# Side-chain replacements in an antibody Fv modelled against ribosome-binding factor A

Target, ribosome-binding factor A from a Flavobacteriales bacterium: MSSVRQNKVARLLLKELSIIFQQNGLDWFPNTMVSVTVVRVAPDFSFAKVYLSVFGDIEPKECIKAANLQAKMIRGILGGQIKSQLRITPEIAFYLDDSLDYAEALDEAFKTL

Starting Fv, heavy-chain and light-chain variable domains: VH: QVQLLESGAELARPGASVKLSCKASGYTFIVYYMQWVRQRPGQGLEWIGAIATSSGNTRYSQKFKGKATLTADTSSSTASMQLSSLASEDSAVYYCARPGVREAYWGQGTSVTVSS VL: DIQMTQSPSSLSASLGGKVTITCKANQDVSNQLAWYQHKPGKGPRLLIYYAKKLQSGISSRFSGSGSGRDYSFSISNLEPEDAATYYCLQERSLPFTFGGGTKLEIK

Modelled complex:
């Protein structure tokens, strides 16, 4: 169930995370183009699933592992960019954007938590 | 719907420079890189490079370093490529393209003709 | 740079028939390979991504297969609109590189 507020927060996070990845991604992921394509926010805004499109030298699944190892650092940068708009920055985790089926399977698992 | 609209055909003399533009619509410009590809007459497709549209960070194929310069203007949702020191070998159709794993979109192409 | 060897360079086939085009990479591209259709005067059109996955809105007459270094693309039940040049593109490593292309004529 996605609310108007969830959709607004998801669009905000998509924009701000895209800026972060475009500013830092080539340094973090050498010779690898990483784009944030989908963000889905939990109903209580505690957590956001961030989907990445990955092209380049770093294998996509390894890129996702590396991004998740950096998730707290990336969330810190995000929090600085959005603090005037959100009091609490959602926790974030990164997933590979390789198909709608994969994203839907993760959403179903999310419901059972 | 996603659309990439490229600038009009260019006719240039050897040694000159031209700037090609690619105006994006139908999606959030800063989410994706913009890449450029060329096709010389009777030849296949060659990747030139890509730009991170919000930051301006670039990557170029080695062949095109010093030849192509990529820029992006987020306020107009426009990516540009400047080609410098033009030679007859630079005569080609140039495409902008928005890459994506599940979806990719291409402009219609801009013809550049270099003749003395 | 990863080299993509695409074959054949041209072919001619009849309406209703089937064709197969191949691409071989000189390094493992781990299914990060796309197939494009290119018609004169238009930009290339993505048909297949991730080696095997059909792009939304593209006919199931198009298919892709393969892994590692060896990839294939097929068009079944050929239609007149399928006359075009087809390219593979590896997206595993920068710079991205295309195969040499296959010009398909429908006779």

The site covered a target helix bearing Gln22, strands bearing Met33, Thr37 and Phe55, and acidic loops around Asp57 and Asp98. Heavy-chain CDR-H1 and CDR-H2 met the helix, CDR-H3 lay against the strands, and the light chain reached the loops.

Structures and binding outcomes alike were predicted, and none was measured. Residues were numbered sequentially along each chain rather than by an antibody scheme. Each variant was built from and compared with the running best, initially the starting Fv.

## Light-chain Tyr50Ile

Light-chain Tyr50, in CDR-L2, packed against target Asp98. With isoleucine there, computed binding went up, and the variant became the running best. Ile50 still touched target Asp98. The backbone of heavy-chain Val101 gained a hydrogen bond to target Ser53, although contacts from heavy-chain Ala50 and light-chain Arg92 lapsed. Removing the broad ring may have let the Fv settle differently.

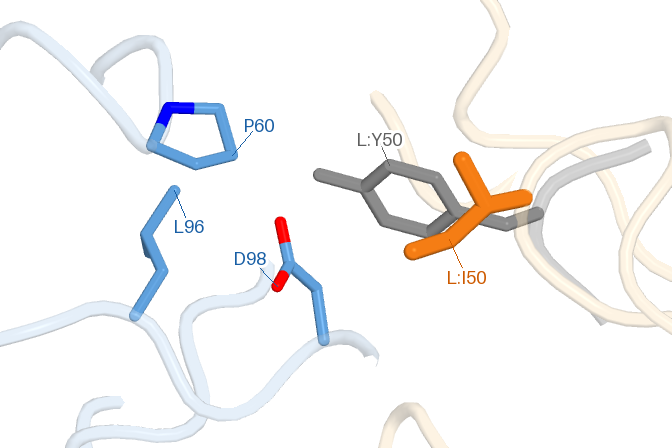
Light-chain Tyr50Ile near target Pro60, Leu96 and Asp98, with the old side chain gray, the new one orange and target residues blue. Dashes in these pictures mark polar contacts in a single prediction; the description keeps to bonds found in a majority of the models.

## Light-chain Glu91Phe

In CDR-L3, light-chain Glu91 lay against target Phe55. The phenylalanine variant was predicted to bind far more weakly and was set aside. The new ring also met target Phe55, but the hydrogen bond from heavy-chain Val101 to target Ser53 disappeared. The extra bulk perhaps disturbed the neighboring CDR-H3.

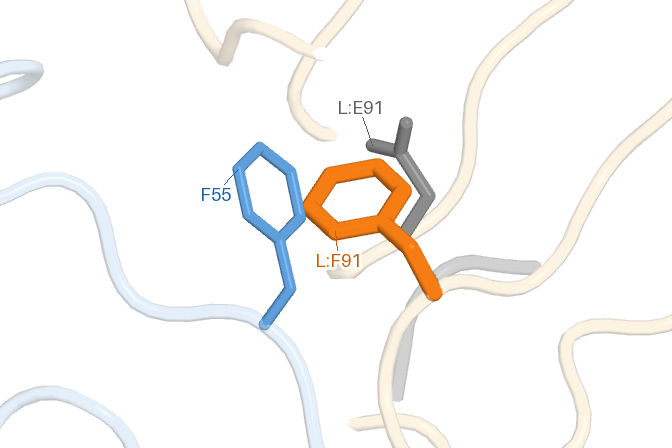
Light-chain Glu91Phe beside target Phe55.

## Heavy-chain Tyr32Gly

Heavy-chain Tyr32, in CDR-H1, rested on target Thr37. The predicted effect of glycine was negative, so tyrosine stayed. The Gly32 backbone hydrogen-bonded to target Gln22, but the Thr37 contact was gone, as were hydrogen bonds to target Ser53 and Asp57. The tyrosine side chain may have helped to position the binding loops.

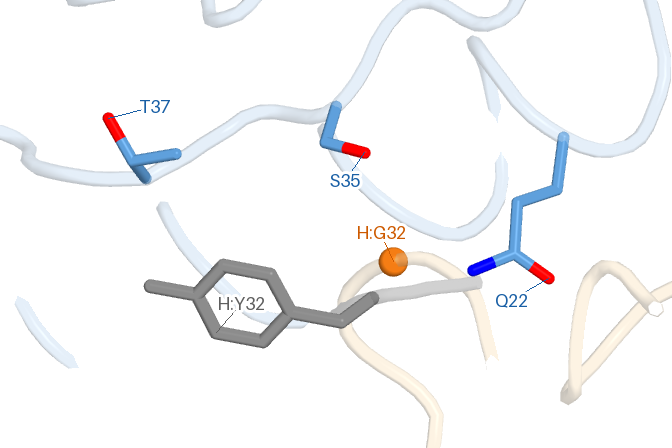
Heavy-chain Tyr32Gly with target Gln22, Ser35 and Thr37.

## Light-chain Ile50Leu

Light-chain Ile50, which touched target Asp98, was exchanged for its isomer leucine. Computed binding was essentially unchanged, and isoleucine was retained. Leu50 made the same contact, suggesting that the branching of the side chain mattered little here.

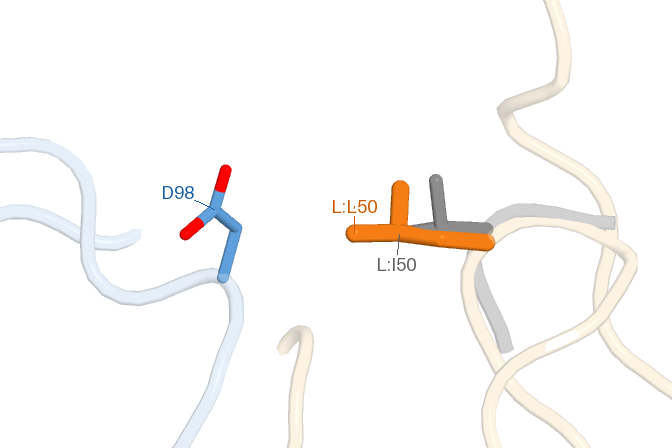
Light-chain Ile50Leu next to target Asp98.

## Heavy-chain Arg59Gly

Heavy-chain Arg59, in CDR-H2, packed against target Leu26. Computed binding fell sharply with glycine, and the running best stood. Gly59 had no lasting contact with the target, and light-chain Leu94 lost its hold on target Asn31 and Asp57. The long arginine side chain probably supported this edge of the interface for both chains.

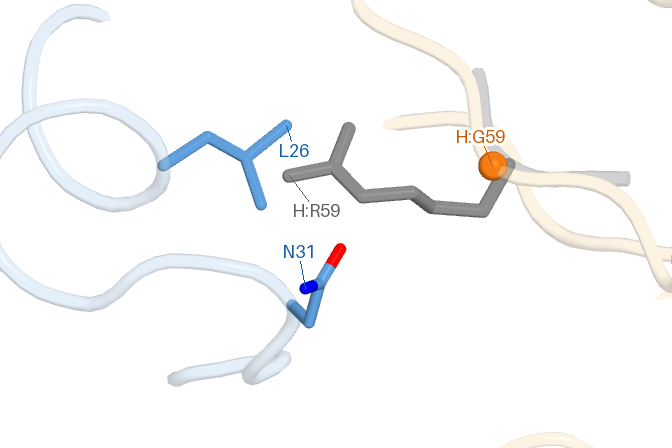
Heavy-chain Arg59Gly with target Leu26 and Asn31.

## Light-chain Leu94Ala

Light-chain Leu94, in CDR-L3, packed on target Asn31 and hydrogen-bonded through its backbone to target Asp57. Alanine had a strongly negative predicted effect and was not kept. Ala94 only grazed target Asp57, and a new salt bridge between light-chain Arg92 and target Glu59 did not compensate. Leucine's bulk likely held the backbone where it could bond.

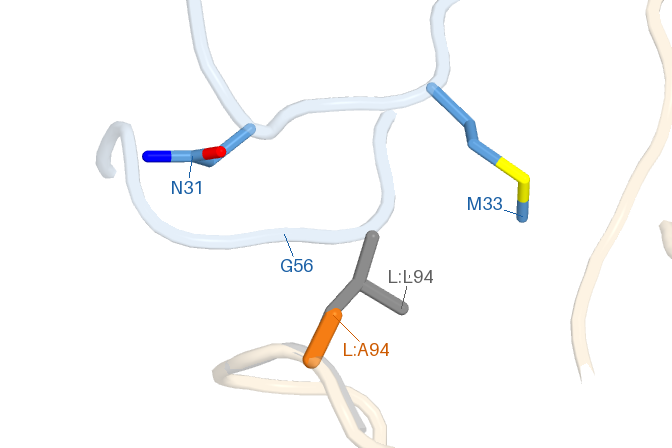
Light-chain Leu94Ala among target Asn31, Met33 and Gly56.

## Heavy-chain Tyr33Gln

Heavy-chain Tyr33, in CDR-H1, lay against target Met33. With glutamine in its place, the Fv was predicted to bind much more weakly, and the replacement was dropped. No reliable binding pose emerged, so new contacts could not be assigned. Aromatic rings pair well with methionine, and a flexible amide was probably a poor substitute.

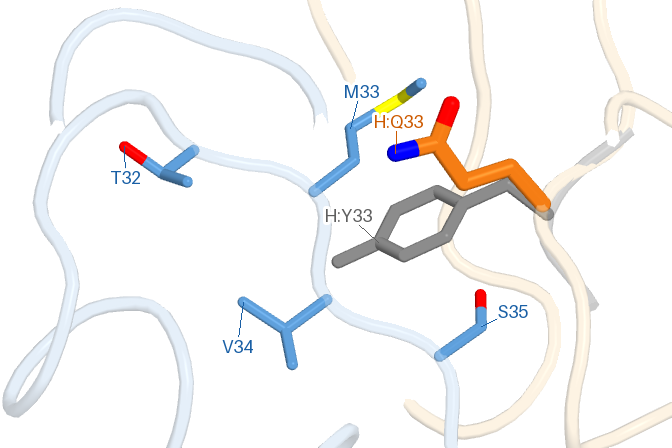
Heavy-chain Tyr33Gln, superimposed on the earlier design's pose, with target Thr32, Met33, Val34 and Ser35.

## Heavy-chain Tyr33Arg/light-chain Tyr49Trp

Arginine replaced heavy-chain Tyr33 at target Met33, while tryptophan replaced light-chain Tyr49, a framework residue that brushed target Asp98 and Ser99. Computed binding went down steeply, and neither replacement was carried forward. The position of the Fv was again uncertain. Losing the ring at heavy-chain position 33 could have been enough, but the tryptophan's share was unknown.

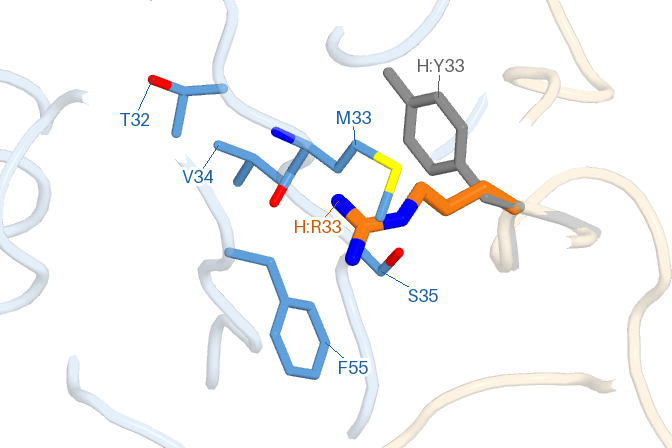
Heavy-chain Tyr33Arg, superimposed on the earlier design's pose, near target Met33, Ser35 and Phe55.

## Heavy-chain Ile30Glu

In CDR-H1, heavy-chain Ile30 packed against Ile19 of the target helix, and its backbone hydrogen-bonded to target Gln22. The glutamate variant was predicted to bind more weakly, so isoleucine remained. Glu30 kept the backbone bond and formed a salt bridge with target Lys15, but left Ile19. An exposed ion pair, competing with water, may have been worth less than the hydrophobic contact.

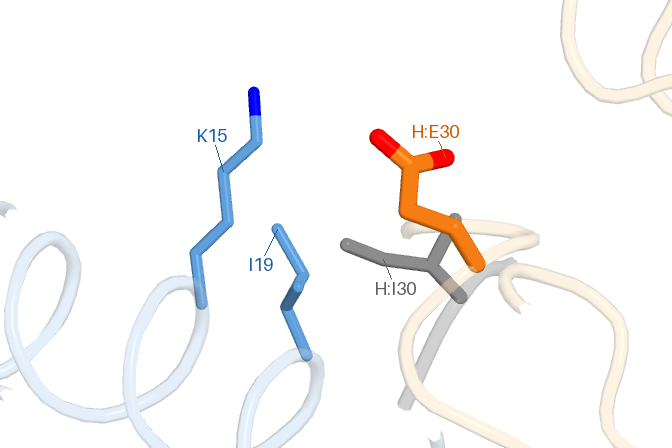
Heavy-chain Ile30Glu with target Lys15 and Ile19.

## Heavy-chain Tyr33Asp

Aspartate was placed at heavy-chain position 33, where tyrosine packed on target Met33. The predicted effect was strongly negative, and the running best was unchanged. The complex had no dependable pose. Neutral, basic and acidic substitutes had now fared alike, pointing to the missing ring rather than any particular charge.

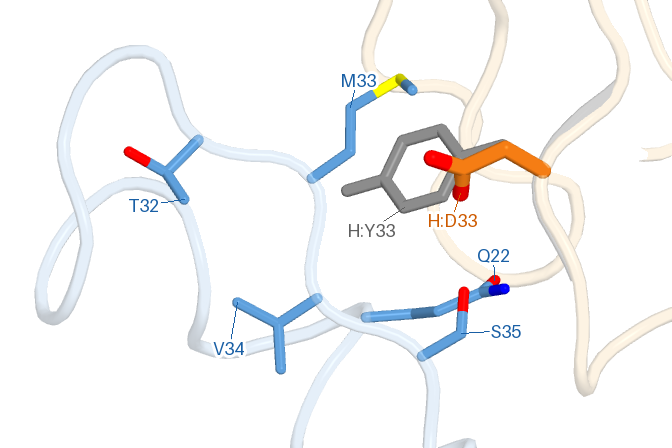
Heavy-chain Tyr33Asp, superimposed on the earlier design's pose, near target Gln22, Met33 and Ser35.

## Heavy-chain Pro99Leu/Gly100Ile

In CDR-H3, heavy-chain Pro99 touched target Phe55, while Gly100 only skimmed target Ser53 and Phe55. With leucine and isoleucine at these positions, the Fv was predicted to bind more tightly and became the running best. Leu99 packed on target Met33 and Phe55, and Ile100 reached target Thr37. The larger hydrophobic side chains plausibly filled space over the strands, though their separate contributions were not resolved.

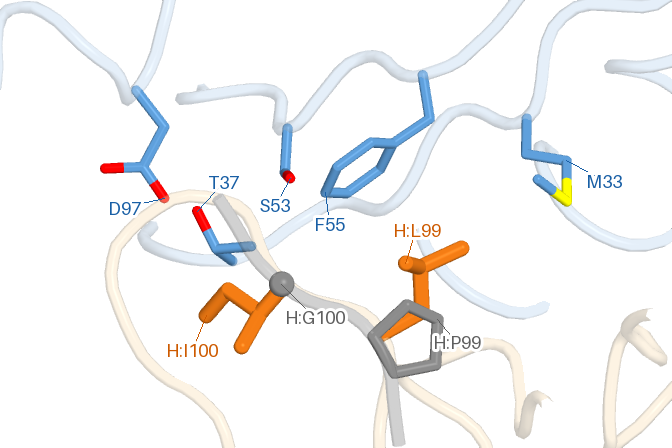
Heavy-chain Pro99Leu/Gly100Ile with target Met33, Thr37, Ser53, Phe55 and Asp97.

## Heavy-chain Ile30Ala/Arg102Ile

Heavy-chain Ile30 contacted target Ile19 and Gln22, while heavy-chain Arg102, in CDR-H3, formed a salt bridge with target Asp97 and packed on target Leu100. Computed binding went down with alanine and isoleucine, respectively, and the pair was discarded. Ala30 scarcely reached target Gln22, and Ile102 lay against target Asp97 and Asp98 with no charge to offer. Either loss could have been responsible.

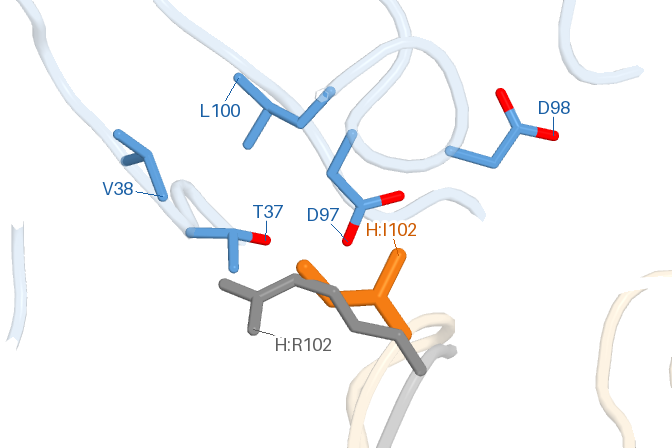
Heavy-chain Arg102Ile with target Thr37, Asp97, Asp98 and Leu100.

## Heavy-chain Tyr32Arg/Arg102Phe

Heavy-chain Tyr32, now hydrogen-bonded through its backbone to target Gln22, became arginine, and heavy-chain Arg102, paired with target Asp97, became phenylalanine. This variant was predicted to bind far more weakly and was not adopted. Arg32 bonded to the backbone of target Val36, while Phe102 packed on target Thr37 and Asp97. The loss of the Tyr32 ring and a nonpolar group beside the aspartate may both have contributed.

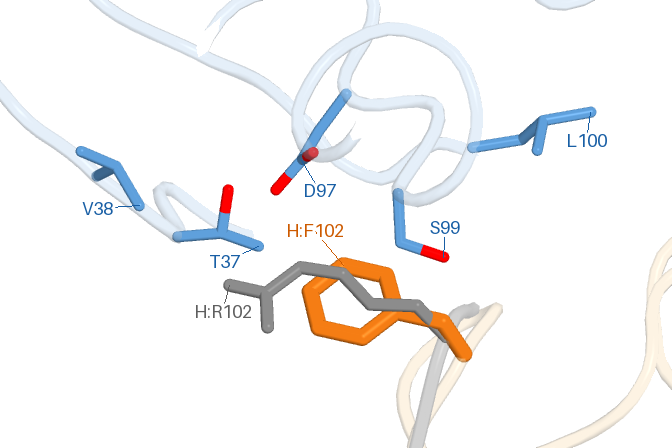
Heavy-chain Arg102Phe near target Thr37, Val38, Asp97 and Leu100.

## Heavy-chain Arg102Tyr

Heavy-chain Arg102, which contacted target Asp97 and Leu100, was replaced by tyrosine alone. The predicted effect was neutral, and arginine was kept. Tyr102 packed against and hydrogen-bonded to target Asp97, while light-chain Lys53 lost its bond to the backbone of target Asp98. The salt bridge thus appeared dispensable when another hydrogen-bond donor was present.

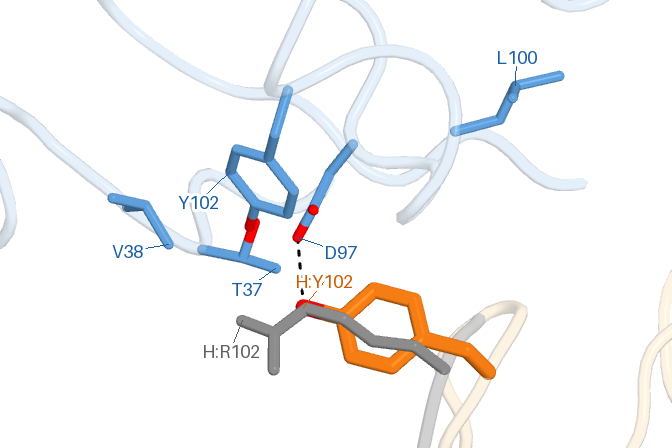
Heavy-chain Arg102Tyr with target Thr37, Asp97, Leu100 and the target's own Tyr102.

## Heavy-chain Tyr32Ser

Serine replaced heavy-chain Tyr32, whose backbone bonded to target Gln22. Computed binding went down, leaving the running best in place. Ser32 preserved that bond, so the contacts did not explain the decline. Taken with the glycine variant, it suggested a supporting role for the ring.

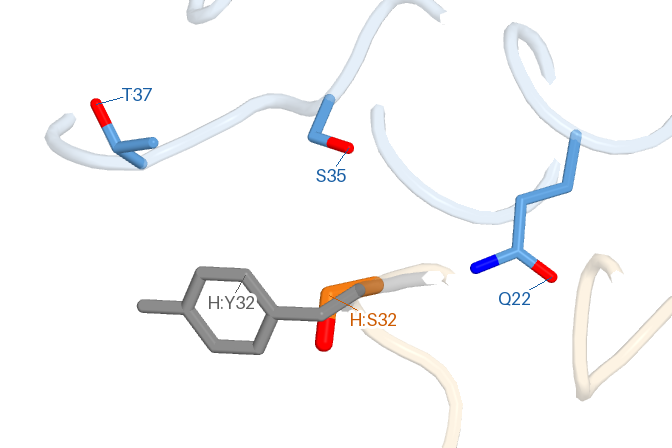
Heavy-chain Tyr32Ser near target Gln22, Ser35 and Thr37.

## Light-chain Ile50Arg

Light-chain Ile50, lying against target Asp98, was changed to arginine. The variant was predicted to bind about as tightly as the running best, which kept its isoleucine. Arg50 formed a salt bridge with target Asp98. The cost of desolvating the charges and fixing a flexible side chain may have cancelled the attraction.

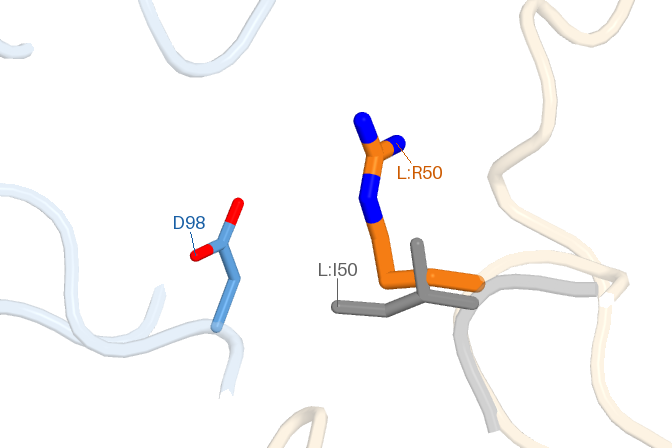
Light-chain Ile50Arg beside target Asp98.

## Light-chain Phe96Leu

Light-chain Phe96, in CDR-L3, packed on target Met33 and Phe55. The predicted effect of leucine was positive, and this variant became the running best. Leu96 made only a glancing contact with target Phe55, but light-chain Leu94 gained a backbone hydrogen bond to target Asn31 and packing on target Gly56. Heavy-chain Tyr32 lost its bond to target Gln22. The smaller side chain may have let CDR-L3 sit closer to the target loops.

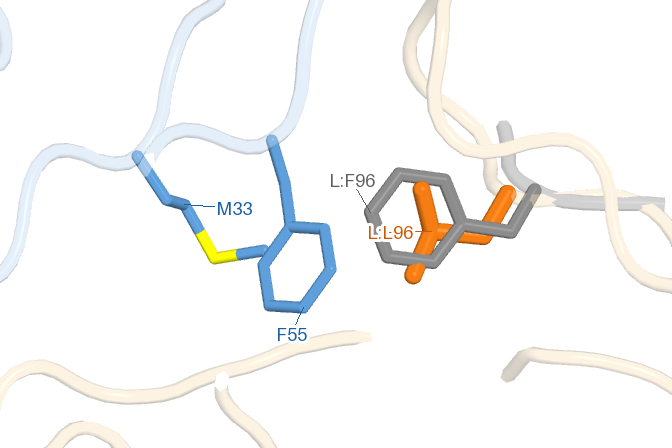
Light-chain Phe96Leu with target Met33 and Phe55.

## Heavy-chain Gln35Met/Ala52Asn

Heavy-chain Gln35, in CDR-H1, lay at the fringe of target Met33 and Phe55, and heavy-chain Ala52, in CDR-H2, packed on target Gln22. With methionine and asparagine, respectively, computed binding dropped markedly, and both were rejected. Met35 packed on target Met33 and Phe55, and Asn52 hydrogen-bonded to target Gln22. However, heavy-chain Ile30, Val31 and Thr53 lost contacts with the target helix. One or both replacements may have displaced these loops.

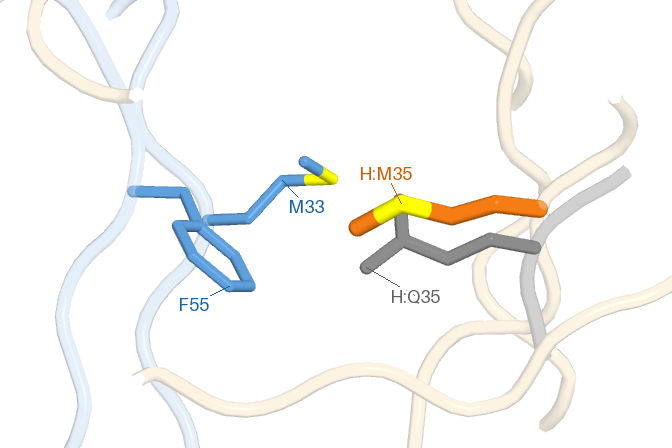
Heavy-chain Gln35Met beside target Met33 and Phe55.

## Final design

The best design overall combined light-chain Tyr50Ile/Phe96Leu with heavy-chain Pro99Leu/Gly100Ile. It was predicted to bind far more tightly than the starting Fv, with a confidently modelled interface.

Final sequences: VH: QVQLLESGAELARPGASVKLSCKASGYTFIVYYMQWVRQRPGQGLEWIGAIATSSGNTRYSQKFKGKATLTADTSSSTASMQLSSLASEDSAVYYCARLIVREAYWGQGTSVTVSS VL: DIQMTQSPSSLSASLGGKVTITCKANQDVSNQLAWYQHKPGKGPRLLIYIAKKLQSGISSRFSGSGSGRDYSFSISNLEPEDAATYYCLQERSLPLTFGGGTKLEIK

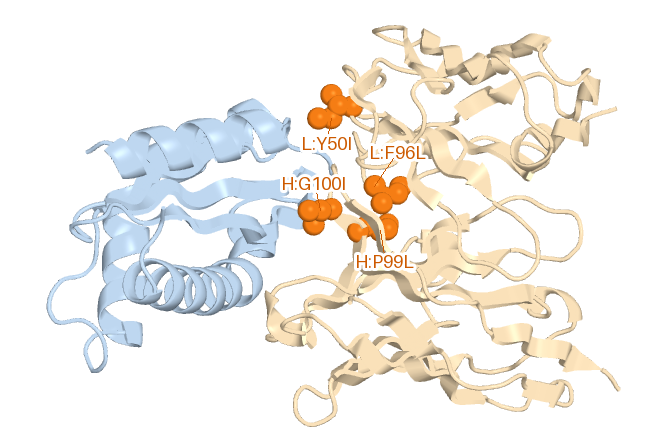
The whole final complex, with the target pale blue, the Fv pale orange and side chains that differ from the start as orange spheres.

## What the predictions favored

Over target Met33, Thr37 and Phe55, the predictions favored hydrophobic packing from heavy-chain Tyr33 and the Leu99/Ile100 pair, with leucine rather than phenylalanine at light-chain position 96. At the helix, they favored a hydrophobic heavy-chain Ile30 against target Ile19, while CDR-H1 and CDR-H2 surrounded target Gln22 with hydrogen bonds. Near target Asn31, the full side chains of heavy-chain Arg59 and light-chain Leu94 were preferred, as was tyrosine at heavy-chain position 32 in CDR-H1.

The acidic loop at target Asp97 and Asp98 was more tolerant. Heavy-chain position 102 accepted arginine or tyrosine, both hydrogen-bond donors, and light-chain position 50 accepted isoleucine, leucine or arginine, with tyrosine less favored.

The predictions argued against polar or charged substitutes for heavy-chain Tyr33, trimming the supporting side chains, phenylalanine at light-chain position 91, and enlarging heavy-chain positions 35 and 52 together. Introducing a charged residue to form a salt bridge did not raise computed binding, and gains appeared instead to come from a better fit of nonpolar side chains.